# Designing a nanobody against bacteriohemerythrin

The target is a bacteriohemerythrin from Treponemataceae. The site is a largely helical surface beside its N-terminal loop, mixing aromatic and charged side chains.

Target sequence: MINVFKWDESLSTGFDEVDNQHKKLIRVIEDVHQAMEAADRDEADAGLKLAKDLKRLTDYTLYHFTEEEDLMRRNGFPGLESHKKEHEAFVAKITAQIKGLAASDAEASFQLYRFLGSWLLAHIARSDQEWAAFISQKA

Starting nanobody (VHH): QVQLVESGGGLVQAGGSLRLSCAASGITFGIPYMAWYRQDPGKQRALVARISISLVTRYDDSVKGRFTISRDNAKNTVHLQMNSLKPEDTAVYYCNAFRPAPNGDYWGQGTQVTVSS

Structure prediction before any mutation:
């Protein structure tokens, strides 16, 4: 069985809205992957599709981070400011890489994909569990 | 616990051929990308060839038409057939396997390819 970008219940925060947003992020990362394969095959319009999917990923990531930070704030999570710094560092990194990508080749796109996949899943698996555990203990 | 073991490097005369092989063990999942990179002294590793789990390939321009990457998804192996070798192909070649996961970027220890004039 090929298990590339798939939701795993160990990633669950126990909060349906956040889990659904994480599932959406995973689906958008898979769309980026498919667009990169099309670009590697030199398919027509593959570069446009990749640019659109990267914009979707960036826009949804910003929305998701705002929603997460609001949840942490409403529940008094003491690590909110540290968590926001992680989000800000990621947004700065992907913004810079996408800018360079508009002038770059398929290898730069692949490096961005490697970074996105590794960072987002590690963040969900580690940093997001911290606020989830804190909020769950208050219930 | 993914381990990559490379083989097939060595010394060959210009115009000759080598076949690099890399076996991945400890796999319980699909590997979206396998690749060969090369490293010249004092430089970062550079892509030579990449192959997706769907068998989509990409080559550095300098090796197109001379090198062929292939993979066997059932055995989790990747190969680089290197034909019409040139002295400029001399480098350490690294096997790479990547999946988007925490610690999902795996590298072999490298195998030396030396092409003599």
């Amino acid at each position: 069985m090929i298990n590339v970008f798939k939701w795993d219940e160990s990633l669950s925060t126990g909060f349906d809205e956040v889990d659904n947003q994480h599932k959406k992020l995973i689906r958008v990362i898979e769309d980026v992957h498919q667009a990169m394969e099309a670009a590697d095959r030199d398919e027509a319009d593959a570069g446009l599709k990749l640019a659109k999917d990267l914009k979707r990923l960036t826009d949804y990531t910003l929305y998701h981070f705002t929603e997460e930070e609001d949840l942490m704030r409403r529940n008094g999570f003491p690590g909110l400011e540290s968590h926001k710094k992680e989000h800000e560092a990621f947004v700065a990194k992907i913004t810079a890489q996408i800018k360079g990508l508009a002038a770059s080749d398929a290898e730069a796109s692949f490096q961005l994909y490697r970074f996105l996949g590794s960072w987002l899943l590690a963040h969900i698996a580690r940093s997001d569990q911290e606020w989830a555990a804190f909020i769950s203990q208050k219930a | 616990q993914v381990q990559l073991v490379e083989s097939g490097g060595g010394l060959v005369q210009a115009g000759g051929s080598l076949r690099l092989s890399c076996a991945a063990s400890g796999i319980t999942f699909g590997i979206p990308y396998m690749a060969w990179y090369r490293q010249d002294p004092g430089k970062q590793r550079a892509l030579v060839a990449r192959i997706s789990i769907s068998l989509v390939t990409r080559y550095d321009d300098s090796v197109k038409g001379r090198f062929t990457i292939s993979r066997d998804n059932a055995k989790n192996t990747v190969h680089l057939q290197m034909n019409s070798l040139k002295p400029e192909d001399t480098a350490v070649y690294y096997c790479n396997a990547f999946r988007p996961a925490p610690n999902g970027d795996y590298w072999g220890q490298g195998t030396q390819v030396t092409v003599s004039s």

All structures and binding effects here are computed, and none has been measured. Numbering is sequential along each chain. Replacements are always in the binder, and the residues they contact are the target's. Each step modifies the incumbent, the best design so far, and is judged against it.

## Step 1: p.Tyr33Ser and p.Arg50Tyr

In CDR1, Tyr33 hydrogen-bonds to target His33. In CDR2, Arg50 forms salt bridges with Asp40 and Glu107. Both touch Phe110. What happens with serine and tyrosine, respectively?

Prediction: The variant scores far below the incumbent and is dropped. It cannot be placed confidently, so lost aromatic packing and charge pairing are only possible causes.

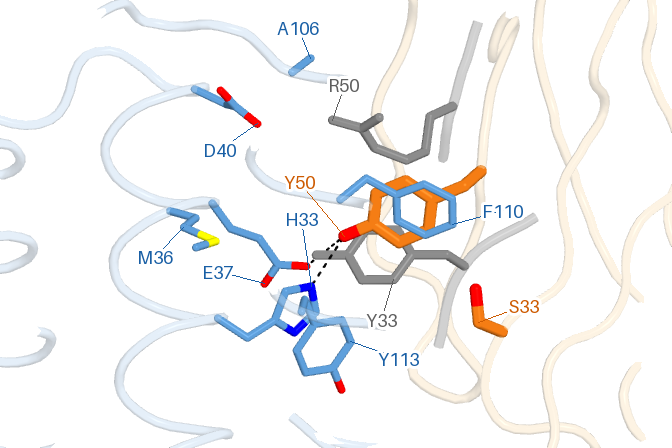
Replacements p.Tyr33Ser and p.Arg50Tyr near target His33, Asp40 and Phe110, with old side chains gray, new ones orange and target residues blue. Only one of the repeated predictions is pictured each time, with dashes for its possible hydrogen bonds; some don't hold up in repeat predictions, and the text doesn't count them.

## Step 2: p.Tyr33Phe and p.Ser54Phe

Tyr33 lies against target His33 and Phe110, while CDR2's Ser54 grazes Glu37. How does phenylalanine fare at both?

Prediction: This is a poorer predicted binder, and the incumbent stays. Both positions lose a hydroxyl, but no reliable pose shows which matters.

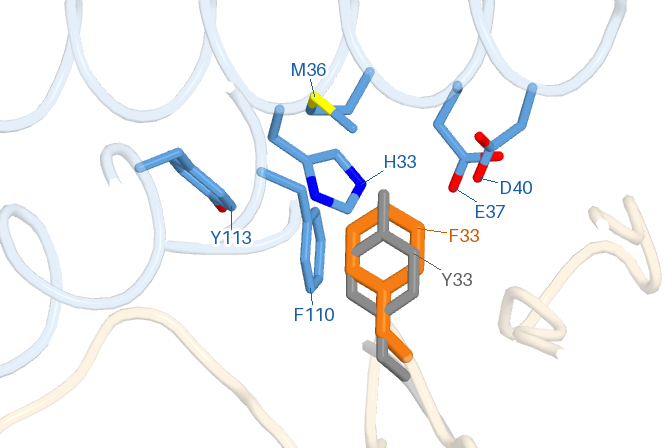
Replacement p.Tyr33Phe beside target His33 and Phe110.

## Step 3: p.Pro32Asp and p.Ser54Asn

CDR1's Pro32 rests on target Val4, and Ser54 hardly reaches Glu37. What do aspartate and asparagine do here?

Prediction: The pair is computed to be favorable and is carried forward. Asp32 keeps Val4, touches target His33 and hydrogen-bonds to Tyr113. Asn54 hydrogen-bonds to Glu37 and the Ile2 backbone. Together these probably outweigh the hydrogen bond lost between binder Tyr33 and target His33.

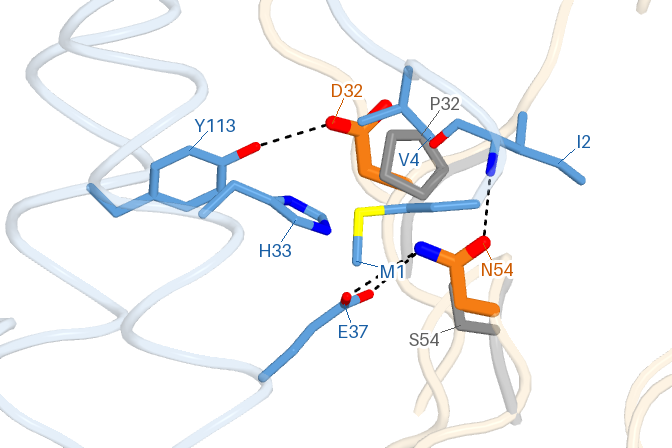
Replacements p.Pro32Asp and p.Ser54Asn among target Ile2, Val4, Glu37 and Tyr113.

## Step 4: p.Pro100Asn and p.Asp105Asn

In CDR3, Pro100 touches target Gly117 and Asp105 forms a salt bridge with Arg114. What if both become asparagine?

Prediction: Predicted binding is about unchanged, so neither is kept. Asn100 hydrogen-bonds to Tyr113 and Asn105 to Arg114, perhaps offsetting the lost charge pair.

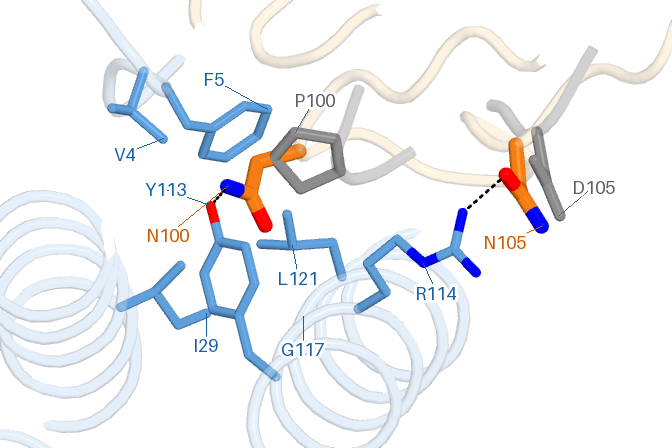
Replacements p.Pro100Asn and p.Asp105Asn near target Tyr113, Arg114 and Gly117.

## Step 5: p.Arg58Trp

CDR2's Arg58 makes a salt bridge with target Asp40 and a hydrogen bond to the Ala39 backbone. How does tryptophan compare?

Prediction: It gives a better predicted binder, the new incumbent. Trp58 lies against Asp40 and Ala106, where a broad ring may be worth more than an exposed charge pair. Elsewhere, binder Asp32 gains a hydrogen bond to target His33, while binder Arg50 loses its bridge to Glu107.

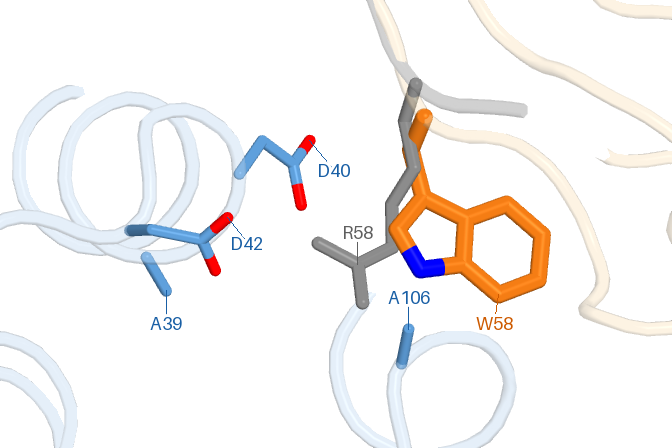
Replacement p.Arg58Trp beside target Ala39, Asp40 and Ala106.

## Step 6: p.Gly30Arg and p.Ala101Ser

CDR1's Gly30 has no lasting target contact, and CDR3's Ala101 brushes Gly117, Ser118 and Leu121. What follows from arginine and serine?

Prediction: The variant scores about level with the incumbent, which stays. Arg30 reaches Ile2 and the Asn3 backbone, and Ser101 makes a backbone hydrogen bond with Gly117. Binder Asp32 loses contact with target His33, possibly cancelling these gains.

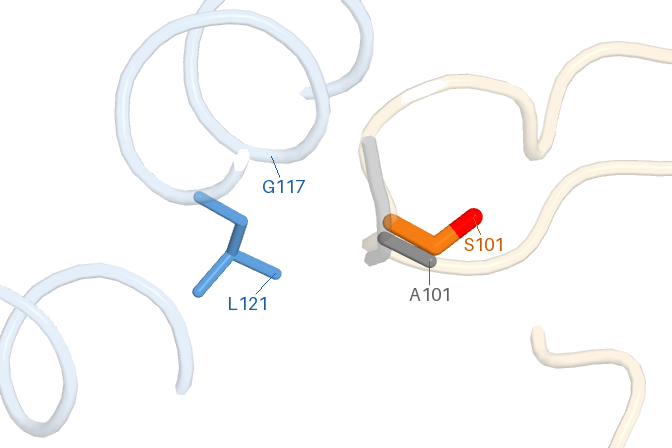
Replacement p.Ala101Ser near target Gly117 and Leu121.

## Step 7: p.Tyr33Glu and p.Asn54Ser

Tyr33 now nestles among target His33, Met36, Phe110 and Tyr113, and Asn54 hydrogen-bonds to Glu37. How do glutamate and serine fare?

Prediction: The design is predicted to bind worse and is set aside. Glu33 hydrogen-bonds to target His33, and Ser54 to Glu37. However, the new glutamate loses Met36 and Tyr113 and sits near target Glu37, suggesting poorer packing and charge repulsion. Serine's share is unresolved.

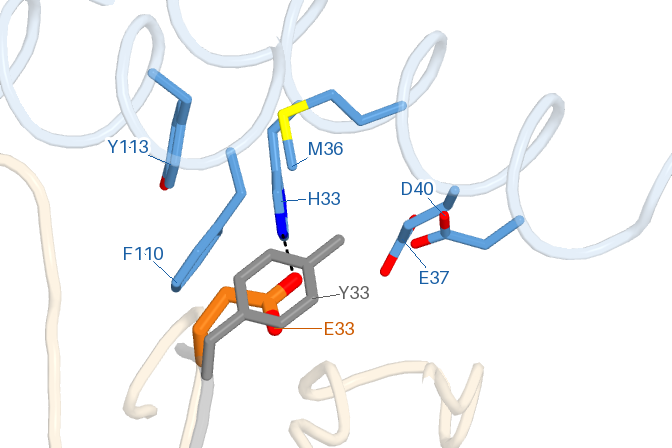
Replacement p.Tyr33Glu among target His33, Glu37 and Phe110.

## Step 8: p.Trp58His

Trp58 covers target Asp40 and Ala106. What does a smaller, more polar ring do?

Prediction: Histidine scores below tryptophan, which stays. His58 hydrogen-bonds to Asp40 but no longer reaches Ala106, suggesting that coverage matters more here than polar bonding.

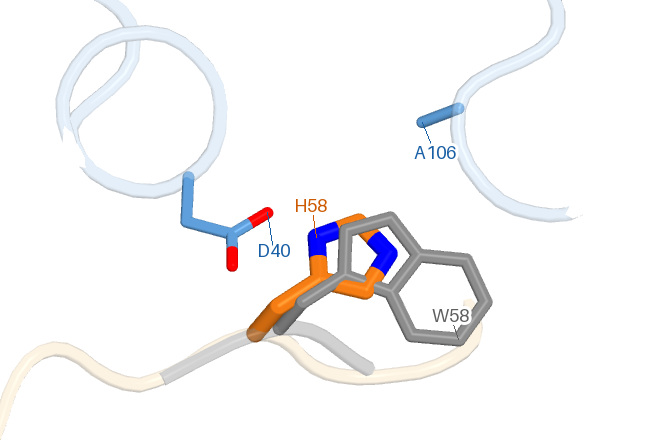
Replacement p.Trp58His beside target Asp40 and Ala106.

## Step 9: p.Asp32Leu

Asp32 touches target Val4 and hydrogen-bonds to His33 and Tyr113. How does nonpolar leucine compare?

Prediction: The replacement is computed to be unfavorable and is discarded. Leu32 touches the same residues without the hydrogen bonds, so the carboxylate probably supplies something packing cannot.

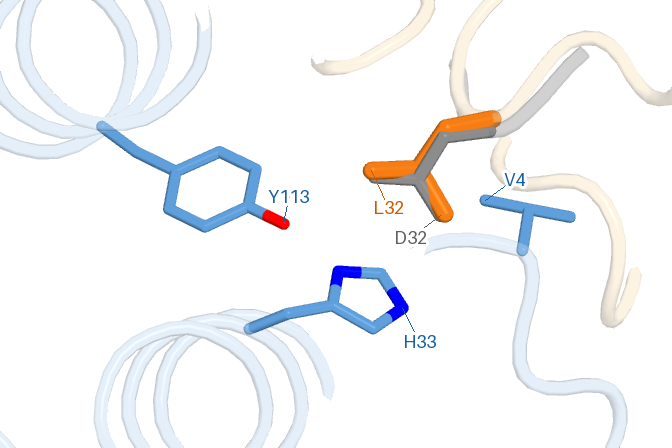
Replacement p.Asp32Leu among target Val4, His33 and Tyr113.

## Step 10: p.Phe98Ile

CDR3's Phe98 lies along target Tyr113, Arg114 and Gly117. What if a branched side chain replaces the ring?

Prediction: A poorer predicted binder results, so Phe98 remains. Ile98 touches Phe110 and Arg114 but misses Tyr113 and Gly117. The flat ring likely fits this helix better.

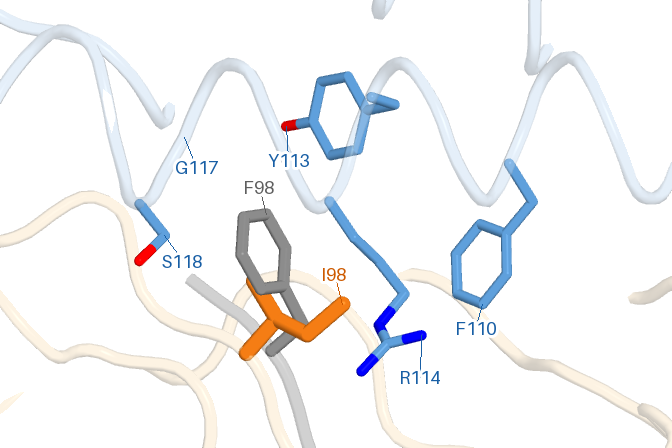
Replacement p.Phe98Ile near target Phe110, Tyr113 and Arg114.

## Step 11: p.Phe29Ser and p.Ala101Ser

CDR1's Phe29 makes no persistent target contact, and Ala101 only skims Gly117, Ser118 and Leu121. What does serine do at both?

Prediction: The variant scores above the incumbent and succeeds it. Ser29 also lacks steady contact, while the Ser101 backbone hydrogen-bonds to Ser118. Binder Tyr37 and Asn96 gain hydrogen bonds to target Glu107 and Arg114, respectively. Neither new side chain's contacts explain the gain, which may reflect loop shape. Ser101 brought no net gain alongside Arg30, and neither serine is tested alone.

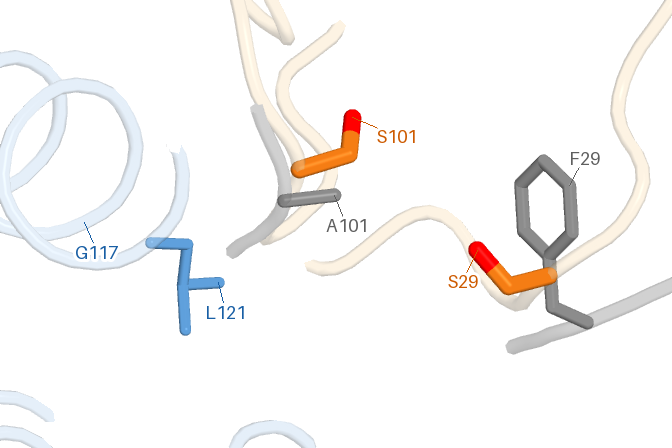
Replacements p.Phe29Ser and p.Ala101Ser, with target Gly117 and Leu121.

## Step 12: p.Asn54Met and p.Asn96Asp

Asn54 touches target Met1 and hydrogen-bonds to Glu37 and the Ile2 backbone. CDR3's Asn96 hydrogen-bonds to Arg114. How do methionine and aspartate fare?

Prediction: The pair is computed to be strongly unfavorable and is dropped. Methionine cannot reproduce the amide's hydrogen bonds, but without a dependable pose the cause remains open.

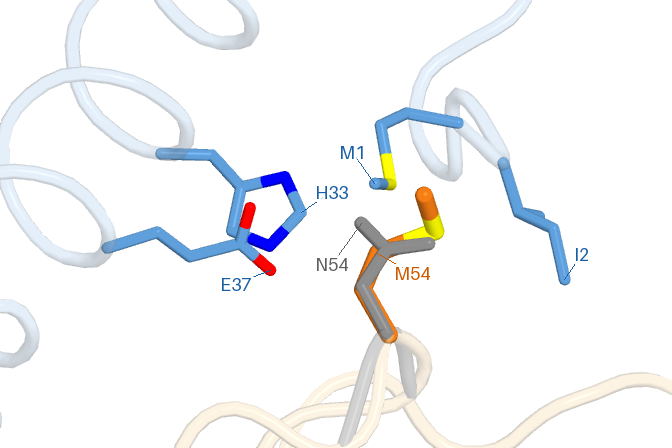
Replacement p.Asn54Met, laid onto the earlier design's pose, near target Met1, Ile2 and Glu37.

## Step 13: p.Tyr33His and p.Asn54Ser

Tyr33 contacts target His33, Met36, Phe110 and Tyr113, while Asn54 links Ile2 and Glu37. What happens with histidine and serine?

Prediction: The design is predicted to bind far worse, leaving the incumbent in place. Its position on the target is uncertain. The smaller side chains may fall short of their partners.

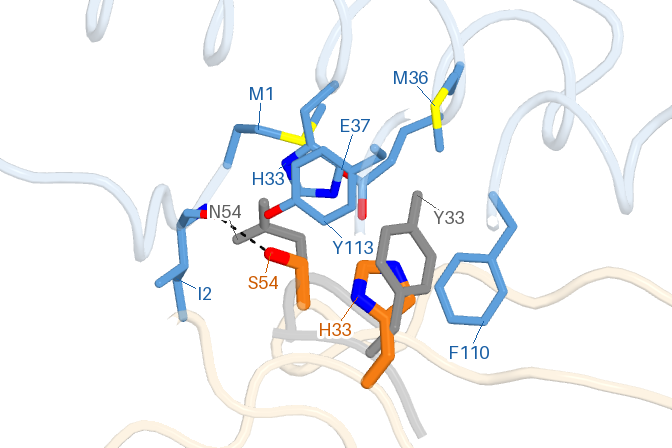
Replacements p.Tyr33His and p.Asn54Ser near target Ile2, His33, Glu37 and Phe110.

## Step 14: p.Asp32Leu and p.Asn54Ser

Asp32 hydrogen-bonds to target His33 and Tyr113, and Asn54 to Ile2 and Glu37. What do leucine and serine do together?

Prediction: This is a much poorer predicted binder and is not kept. Leu32 touches Val4 and His33, Ser54 scarcely meets Glu37, and those hydrogen bonds vanish. The drop exceeds that for leucine alone, hinting that Asn54 matters, though the incumbent has since changed.

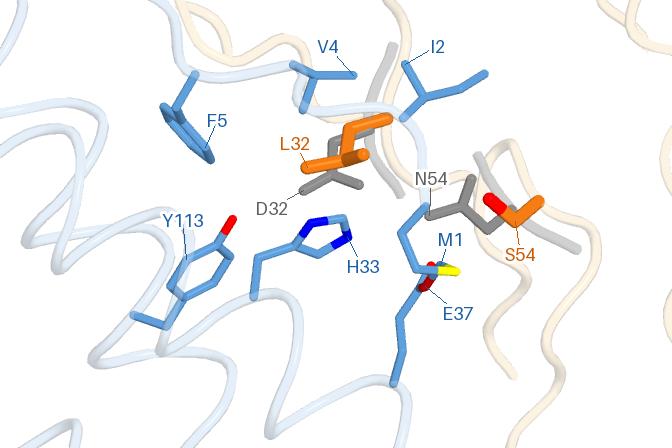
Replacements p.Asp32Leu and p.Asn54Ser among target Val4, His33, Glu37 and Tyr113.

## Step 15: p.Asn54Asp

Asn54 sits against target Met1 and hydrogen-bonds to Ile2 and Glu37. What does a similarly shaped acid do?

Prediction: It scores far below the incumbent, which stays. Asp54 retains Met1 and the Ile2 backbone bond but loses the hydrogen bond to Glu37. A negative charge now faces that carboxylate in place of a donor, making repulsion the likely cause.

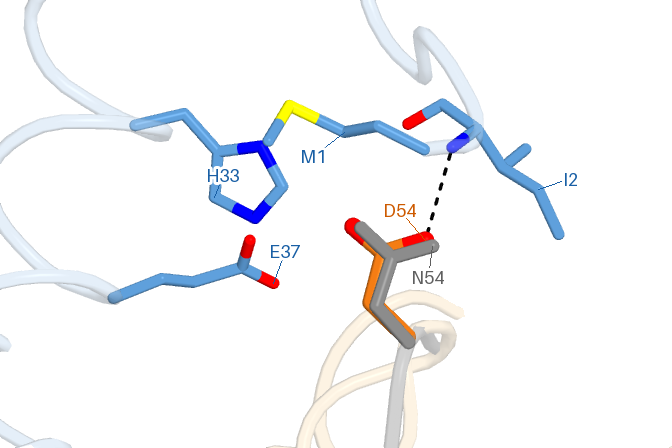
Replacement p.Asn54Asp beside target Met1, Ile2 and Glu37.

## Step 16: p.Phe98Met and p.Asp105Ser

Phe98 contacts target Phe5, Tyr113, Arg114 and Gly117, and Asp105 pairs with Arg114's charge. How do methionine and serine compare?

Prediction: The variant is predicted to bind much worse and is discarded. Met98 touches only Phe110 and Arg114, and Ser105 reduces the salt bridge to a hydrogen bond. Both losses plausibly contribute.

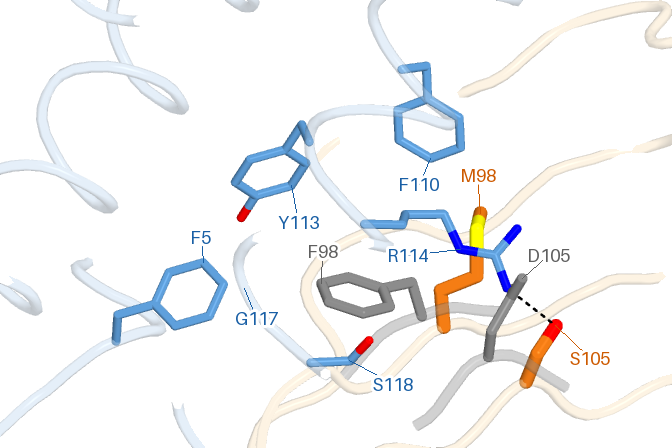
Replacements p.Phe98Met and p.Asp105Ser near target Phe110, Tyr113 and Arg114.

## The final design

The overall best comes from step 11 and carries p.Phe29Ser, p.Pro32Asp, p.Ser54Asn, p.Arg58Trp and p.Ala101Ser. It is a far better predicted binder than the start, with a confidently modelled interface.

Final sequence: QVQLVESGGGLVQAGGSLRLSCAASGITSGIDYMAWYRQDPGKQRALVARISINLVTWYDDSVKGRFTISRDNAKNTVHLQMNSLKPEDTAVYYCNAFRPSPNGDYWGQGTQVTVSS

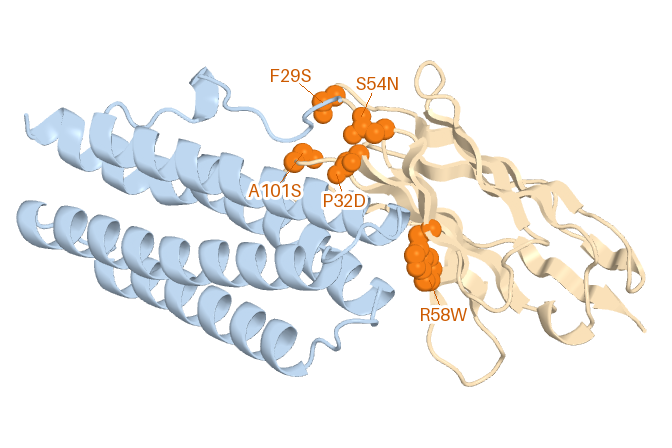
The final complex, with the target pale blue, the binder pale orange and side chains that differ from the start as orange spheres.

## What this target wants

The predictions favor aromatic packing flanked by matched polar groups. On the binder, that means tyrosine at 33 against target His33, Met36, Phe110 and Tyr113, tryptophan at 58 over Asp40 and Ala106, and phenylalanine at 98 along Tyr113, Arg114 and Gly117.

They also favor aspartate at 32, hydrogen-bonding to target His33 and Tyr113, and a neutral amide at 54, linking Ile2 and Glu37. Binder Arg50 and Asp105 retain salt bridges to target Asp40 and Arg114, though neither is varied alone. The serines at 29 and 101 are supported only as a pair.

The computed results argue against placing acids beside target Glu37, shrinking the interface's aromatic side chains, or trading the hydrogen bonds at binder positions 32 and 54 for nonpolar bulk.